Interviewer: A histidine on a beta strand, beside a largely nonpolar helix face, marks this site on integration host factor subunit beta from Mariprofundus sp. NF. The binder is a nanobody, numbered sequentially rather than by an antibody scheme.

The target sequence is: MTKSELVEIIAEKQGGITRREAEVVVNTILSVIGDALATGGHVELRGFGSFSTKQRNARLGRNPKTGDSVVVPAKTVPHFKPGKELRERVGSAA

The starting nanobody is: QVQLQESGGGLVQSGGSLRLSCAASRNISILILVGWYRQAPGNQRELVASILGDILLTYVDSVKGRFTISRDIAENTVYLQMNSLNPEDTAVYYCKGTKLGGDDEDDYWGKGTQVTVSS

Co-folded model of the target and the binder:
Amino acid sequence: MTKSELVEIIAEKQGGITRREAEVVVNTILSVIGDALATGGHVELRGFGSFSTKQRNARLGRNPKTGDSVVVPAKTVPHFKPGKELRERVGSAA
Amino acid sequence: QVQLQESGGGLVQSGGSLRLSCAASRNISILILVGWYRQAPGNQRELVASILGDILLTYVDSVKGRFTISRDIAENTVYLQMNSLNPEDTAVYYCKGTKLGGDDEDDYWGKGTQVTVSS
Repeated sequence: MTKSELVEIIAEKQGGITRREAEVVVNTILSVIGDALATGGHVELRGFGSFSTKQRNARLGRNPKTGDSVVVPAKTVPHFKPGKELRERVGSAA
Repeated sequence: QVQLQESGGGLVQSGGSLRLSCAASRNISILILVGWYRQAPGNQRELVASILGDILLTYVDSVKGRFTISRDIAENTVYLQMNSLNPEDTAVYYCKGTKLGGDDEDDYWGKGTQVTVSS
């Protein structure tokens, strides 16, 4: 599913809002999540999960083309923690 | 026009709790994004927490685990529960609402409520 497809689904299902309005909503959601994480903050989506950041330590890795050792530098990365309901839904899908 | 009014501020000792309320004069559901901001003397106004609809909650790192934002659509009110307060939380707290499909000019601000945390 692409962003454009999500916007179309929202506009069709909600009724009473335009595609333009649905696009603004989707962009706002993405911006709020992104801005919060960019400043080291936290995001909670009720019934779904939460976003935070994690620090990854520097480590020694290998160049897959050459086999040579390389330093992988420390960095801050986004991290998603699924909530209980989502974990149960995914765990019961068979 | 929607008018926002904050309440619940005051003086509290370090480690104490306060609950701020942001009441809307009209249907608050048209304000899809509601945020609490704070401004200490000499600083810029900063976002503290926000709620989009009633399901997407954000917090700055300094308040995570201590502050909780919530929304009561039936009472046209957004709350900020503030626990484990410390003197660095001292500021004027503002409520801001953003209208669905509106421009930035459709942002609505309350007048602010003072929170003072003594040591």

How do they meet?

Designer: Every structure and binding outcome here is computed, not measured. The binder's CDR2 runs along the strand, with Ile55, Leu57 and Tyr59 making backbone hydrogen bonds to target Arg46, Glu44 and His42, respectively. This design is the reference until a variant improves on it.

Interviewer: What does p.Leu56Lys + p.Leu57Phe do in CDR2?

Designer: Predicted affinity falls sharply. In the reference, binder Leu56 nestles among target Ile29, Ile33, Val43 and Leu45, while binder Leu57 lies against target Glu44 and Arg46. The variant cannot be placed reliably. Burying lysine's charge is a plausible cause, though either mutation could be responsible.

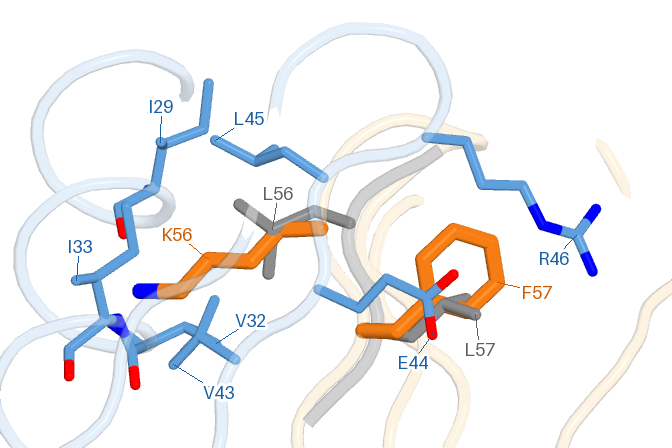
p.Leu56Lys + p.Leu57Phe is laid onto the reference pose near target Ile29, Ile33 and Glu44, with old side chains gray, new ones orange and target residues blue. Here and below, any dashes link polar atoms that lie close in one sampled model; the text counts only contacts that most of the models share.

Interviewer: And p.Ile32Leu, in CDR1?

Designer: It is a far better predicted binder and becomes the reference. Both side chains only graze target Val25, but Leu100 in the binder's CDR3 gains contact with target Thr28. Moving the side chain's branch point may help the loops settle against the helix, although the contacts hardly explain so large a gain.

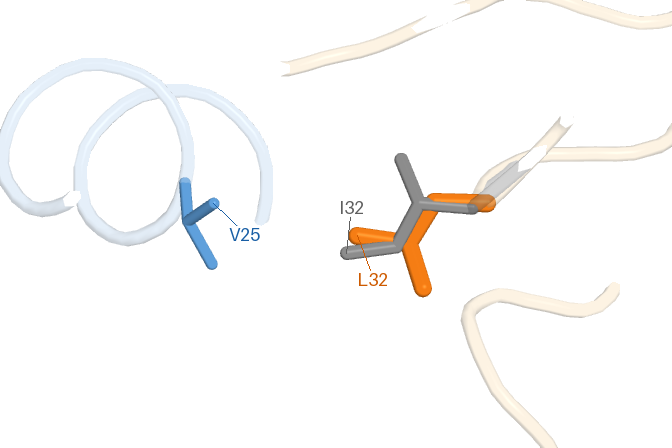
p.Ile32Leu is shown beside target Val25.

Interviewer: How does p.Thr58Val fare in CDR2?

Designer: Predicted affinity is lower, so threonine stays. It touches target Ala36 and Val43, whereas valine keeps only Ala36. The two are similar in shape, which suggests that threonine's hydroxyl helps position this stretch.

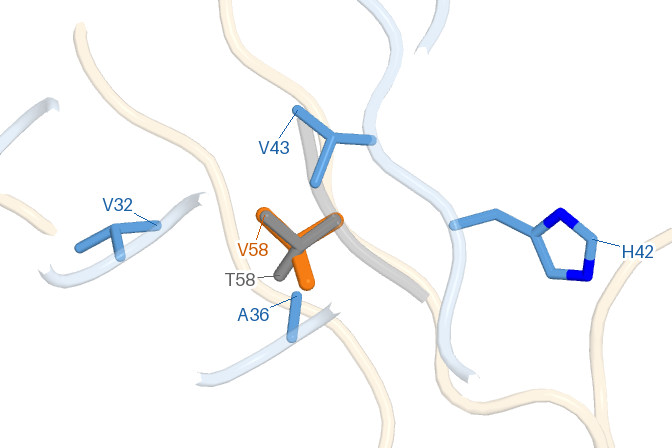
p.Thr58Val appears with target Ala36 and Val43.

Interviewer: What about its neighbors, with p.Leu57Thr + p.Tyr59Ser?

Designer: That variant is much less likely to bind, by the model. The original residues bond to the backbone of target Glu44 and His42, and no dependable arrangement emerges after the swap. Smaller polar side chains could still allow those bonds, but may support the pairing poorly.

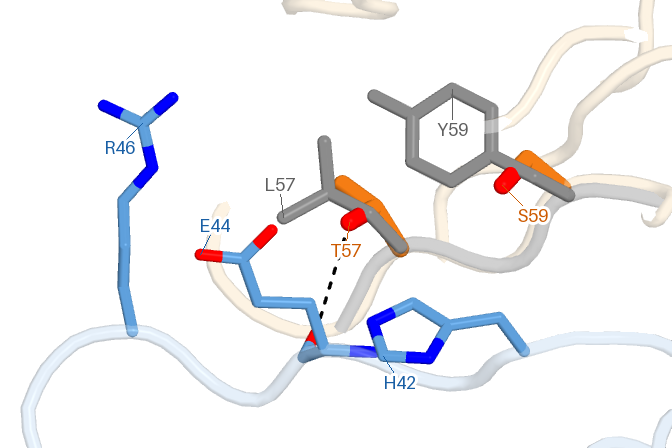
p.Leu57Thr + p.Tyr59Ser is drawn with target His42, Glu44 and Arg46.

Interviewer: And p.Tyr59Leu alone?

Designer: It is predicted to impair binding severely. Tyrosine's backbone pairs with target His42, while with leucine the whole placement becomes uncertain. A backbone bond does not explain a side-chain preference; perhaps the aromatic ring braces the nanobody's own strand.

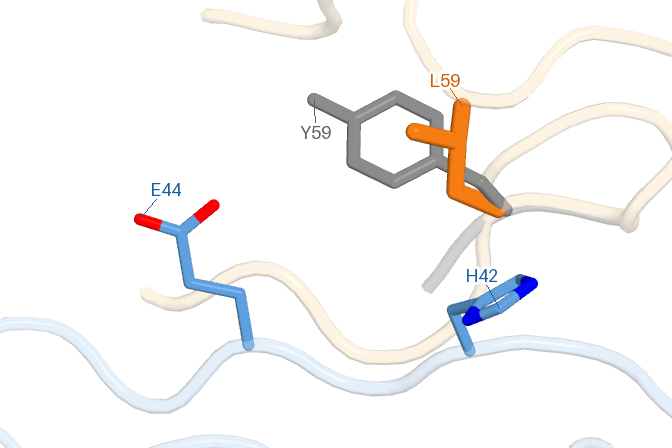
p.Tyr59Leu is overlaid on the reference pose by target His42 and Glu44.

Interviewer: What happens with p.Leu57Arg?

Designer: Predicted affinity falls steeply. Leucine rests against target Glu44 and Arg46, whose side chains have nonpolar stems. Arginine could in principle form a salt bridge with the glutamate, yet no convincing complex results. Leucine's compact, nonpolar fit seems to matter more.

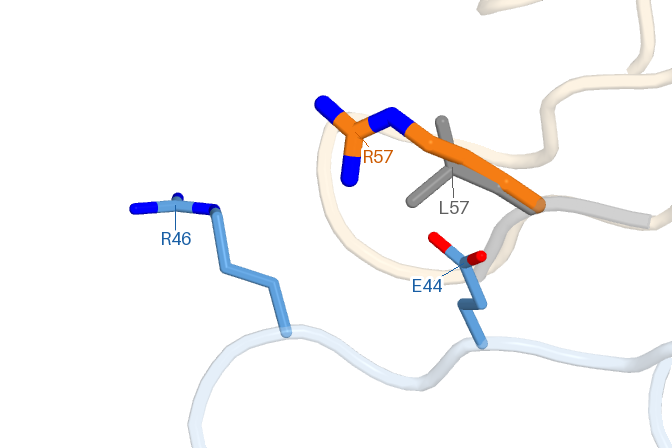
p.Leu57Arg is shown with target Glu44 and Arg46.

Interviewer: In CDR3, what does p.Glu105Leu do?

Designer: Predicted affinity rises, and this variant, which keeps Leu32, becomes the reference. The glutamate has no lasting target contact, but leucine reaches target Val24, plausibly extending the hydrophobic interface. Binder Leu32 also gains target Thr28, binder Leu100 trades that threonine for target Glu21, and binder Asp103 meets target Arg20.

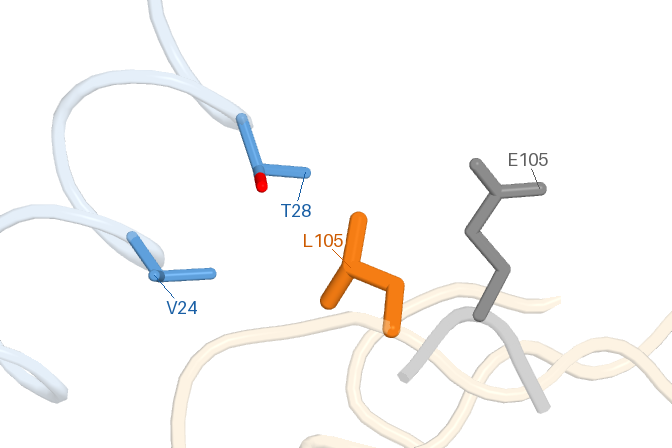
p.Glu105Leu appears beside target Val24 and Thr28.

Interviewer: Back in CDR2, how about p.Leu52Ser + p.Leu57Lys?

Designer: It is a far poorer predicted binder. The leucines contact target Ile29 and Glu44, respectively, and their replacements leave the docking unresolved. Serine offers less nonpolar surface and lysine adds charge, so either could disturb the packing.

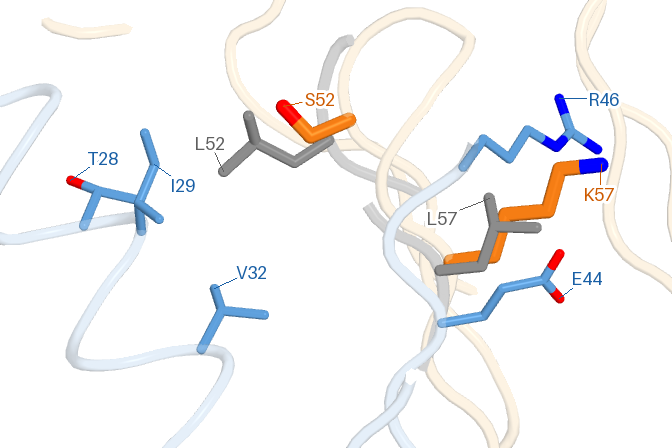
p.Leu52Ser + p.Leu57Lys is laid onto the reference pose near target Ile29 and Glu44.

Interviewer: And p.Leu56Asn + p.Leu57Arg?

Designer: Predicted affinity is much lower. Binder Leu56 sits against target Ile33, Val43 and Leu45, with its neighbor paired to target Glu44, but the variant has no trustworthy placement. Asparagine's amide probably suits that oily patch poorly, though the arginine alone may account for the loss.

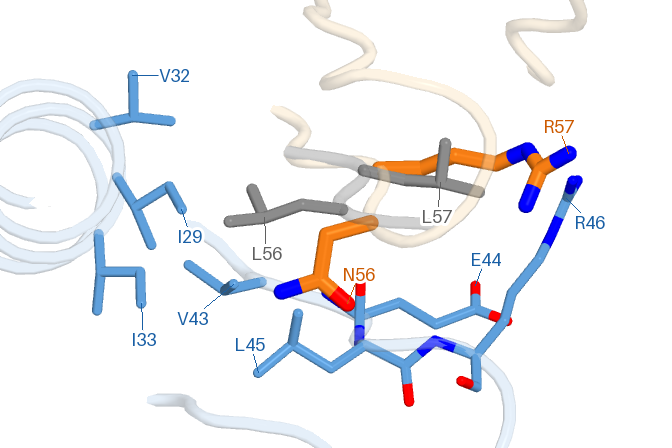
p.Leu56Asn + p.Leu57Arg is overlaid on the reference pose by target Ile33, Val43, Glu44 and Leu45.

Interviewer: What does p.Leu57Arg do by itself on this reference?

Designer: Again it is predicted to impair binding greatly. Leucine's packing and backbone bond with target Glu44 give way to an uncertain complex. The added CDR3 contacts apparently cannot compensate.

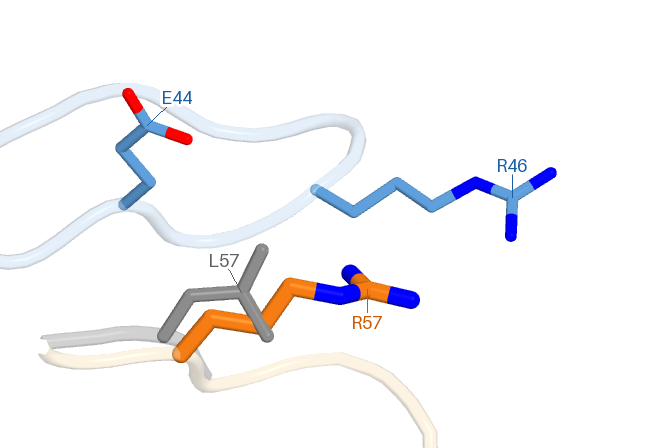
p.Leu57Arg is drawn beside target Glu44 and Arg46.

Interviewer: How does p.Ser50Asp fare, also in CDR2?

Designer: By the model, it is far less likely to bind. Serine only brushes target Val32, yet with aspartate the nanobody finds no clear position. A larger, charged group may be hard to accommodate beside that nonpolar side chain.

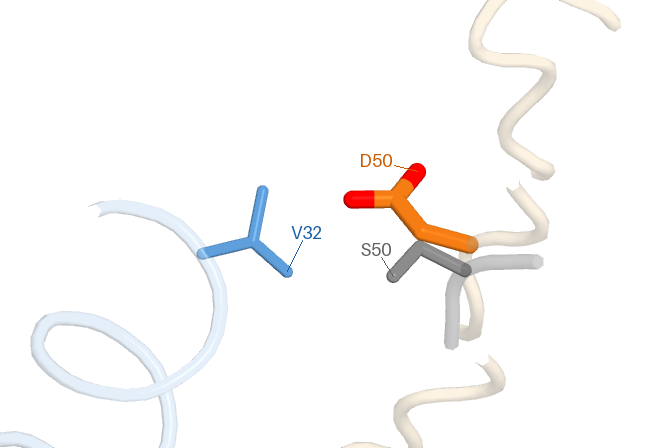
p.Ser50Asp is shown next to target Val32.

Interviewer: And p.Leu57Pro?

Designer: Predicted affinity falls a long way. Leucine pairs with the backbone of target Glu44, whereas the proline variant's binding mode is undefined. Proline lacks an amide hydrogen and distorts strands, which probably adds to the cost of losing leucine's fit.

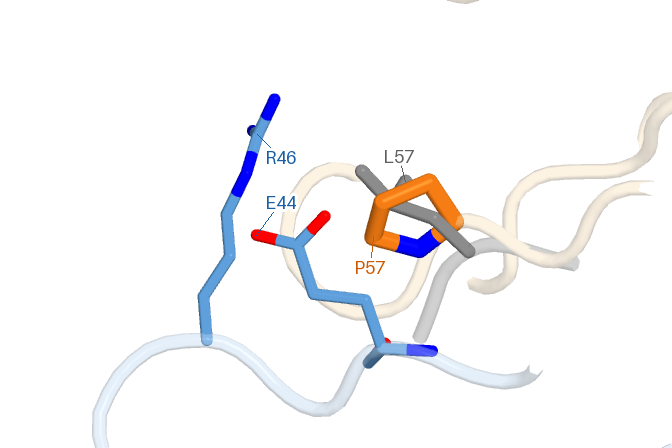
p.Leu57Pro is laid onto the reference pose with target Glu44 and Arg46.

Interviewer: In CDR1, what comes of p.Leu32Gln?

Designer: It is a poorer predicted binder, so leucine stays. Leucine touches target Thr28, while glutamine makes no consistent contact. Binder Leu100 shifts from target Glu21 and Val24 to Thr28, and binder Leu56 from target Val43 to Ile29. Since isoleucine also trails leucine, both shape and nonpolar character seem to count here.

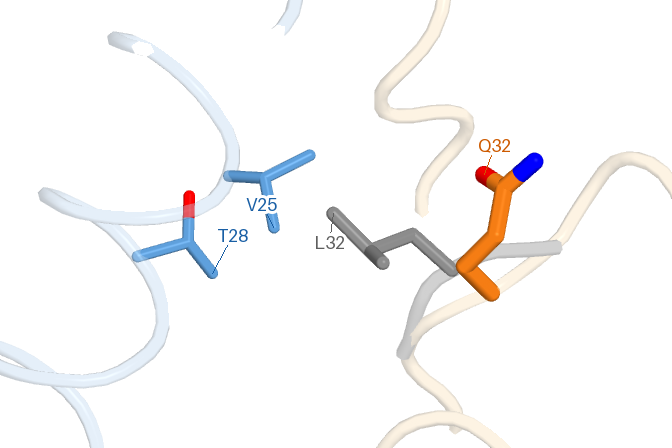
p.Leu32Gln appears with target Val25 and Thr28.

Interviewer: What about p.Leu52Met + p.Asp106Ile, in CDR2 and CDR3?

Designer: The pair is predicted to improve binding, and both mutations enter the reference. Methionine keeps leucine's contact with target Ile29, neither residue at binder position 106 steadily engages the target, and binder Leu56 loses target Val43. These contacts do not explain the gain. Methionine's flexibility or the removal of a charge might help, but neither mutation can be credited alone.

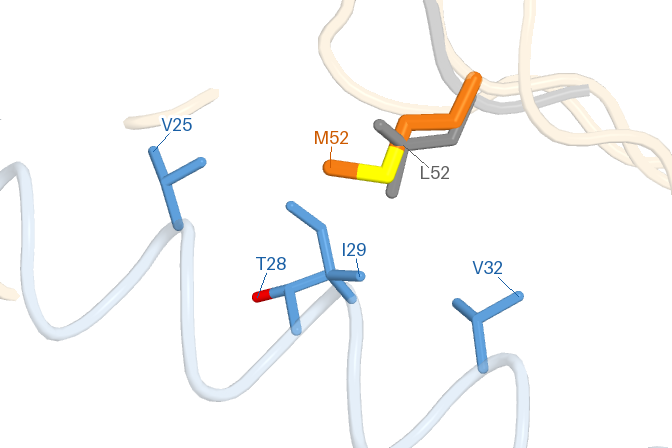
p.Leu52Met is drawn with target Val25, Thr28, Ile29 and Val32.

Interviewer: And p.Leu56Glu + p.Gly102Phe, in the same loops?

Designer: Predicted affinity is far lower. Binder Leu56 now lies against target Val32, Ile33 and Leu45, and binder Gly102 skims target Glu21. The variant does not dock convincingly. A carboxylate in the hydrophobic patch could be costly, as could a bulky ring replacing flexible glycine.

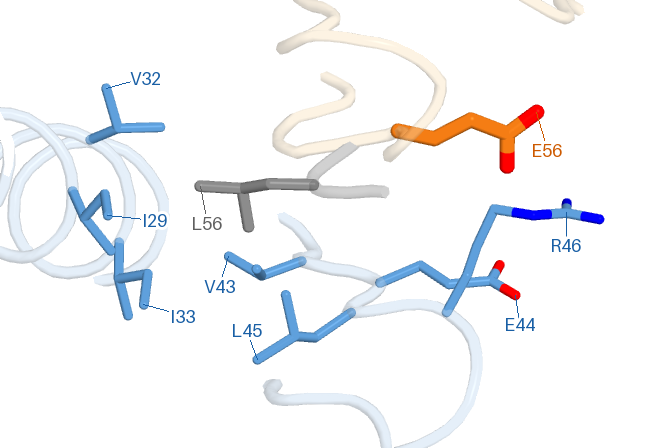
p.Leu56Glu is overlaid on the reference pose among target Val32, Ile33 and Leu45.

Interviewer: How does p.Leu56Arg + p.Tyr59His fare in CDR2?

Designer: It is a much poorer predicted binder. The reference has leucine in that same patch and tyrosine paired with target His42; the variant's contacts cannot be assigned reliably. Buried charge and the loss of tyrosine's support are both plausible causes.

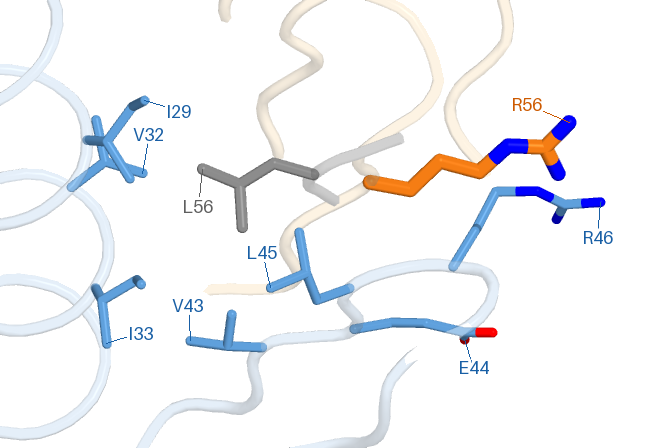
p.Leu56Arg is laid onto the reference pose near target Val32, Ile33 and Leu45.

Interviewer: Which design comes out best overall?

Designer: The one carrying p.Ile32Leu + p.Leu52Met + p.Glu105Leu + p.Asp106Ile. Its predicted affinity is far higher than the starting nanobody's, and its interface is modelled with confidence.

Its sequence is: QVQLQESGGGLVQSGGSLRLSCAASRNISILLLVGWYRQAPGNQRELVASIMGDILLTYVDSVKGRFTISRDIAENTVYLQMNSLNPEDTAVYYCKGTKLGGDDLIDYWGKGTQVTVSS

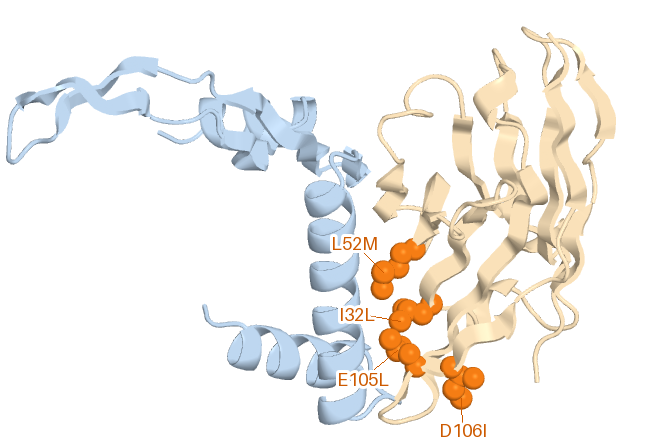
The whole final complex shows the target in pale blue and the binder in pale orange, with side chains that differ from the start as orange spheres.

Interviewer: So what does this target want from a binder?

Designer: The predictions favor backbone pairing along its strand and nonpolar cover for its helix. Binder Ile55, Leu57 and Tyr59 supply the pairing, with leucine preferred at 57, threonine at 58 and tyrosine at 59. Framework Asp61 and Lys64 add contacts to target His42. Binder Leu56 fills the patch between helix and strand, and every polar replacement fares badly, though always alongside another mutation.

Along the helix, the predictions favor leucine at binder positions 32 and 105, accompanied by Leu33, Leu100 and a nonpolar residue at 52. They argue against charge at 56, aspartate at 50, glutamine at 32, and arginine or proline at 57. Even where a residue bonds through its backbone, its side chain can decide the predicted outcome.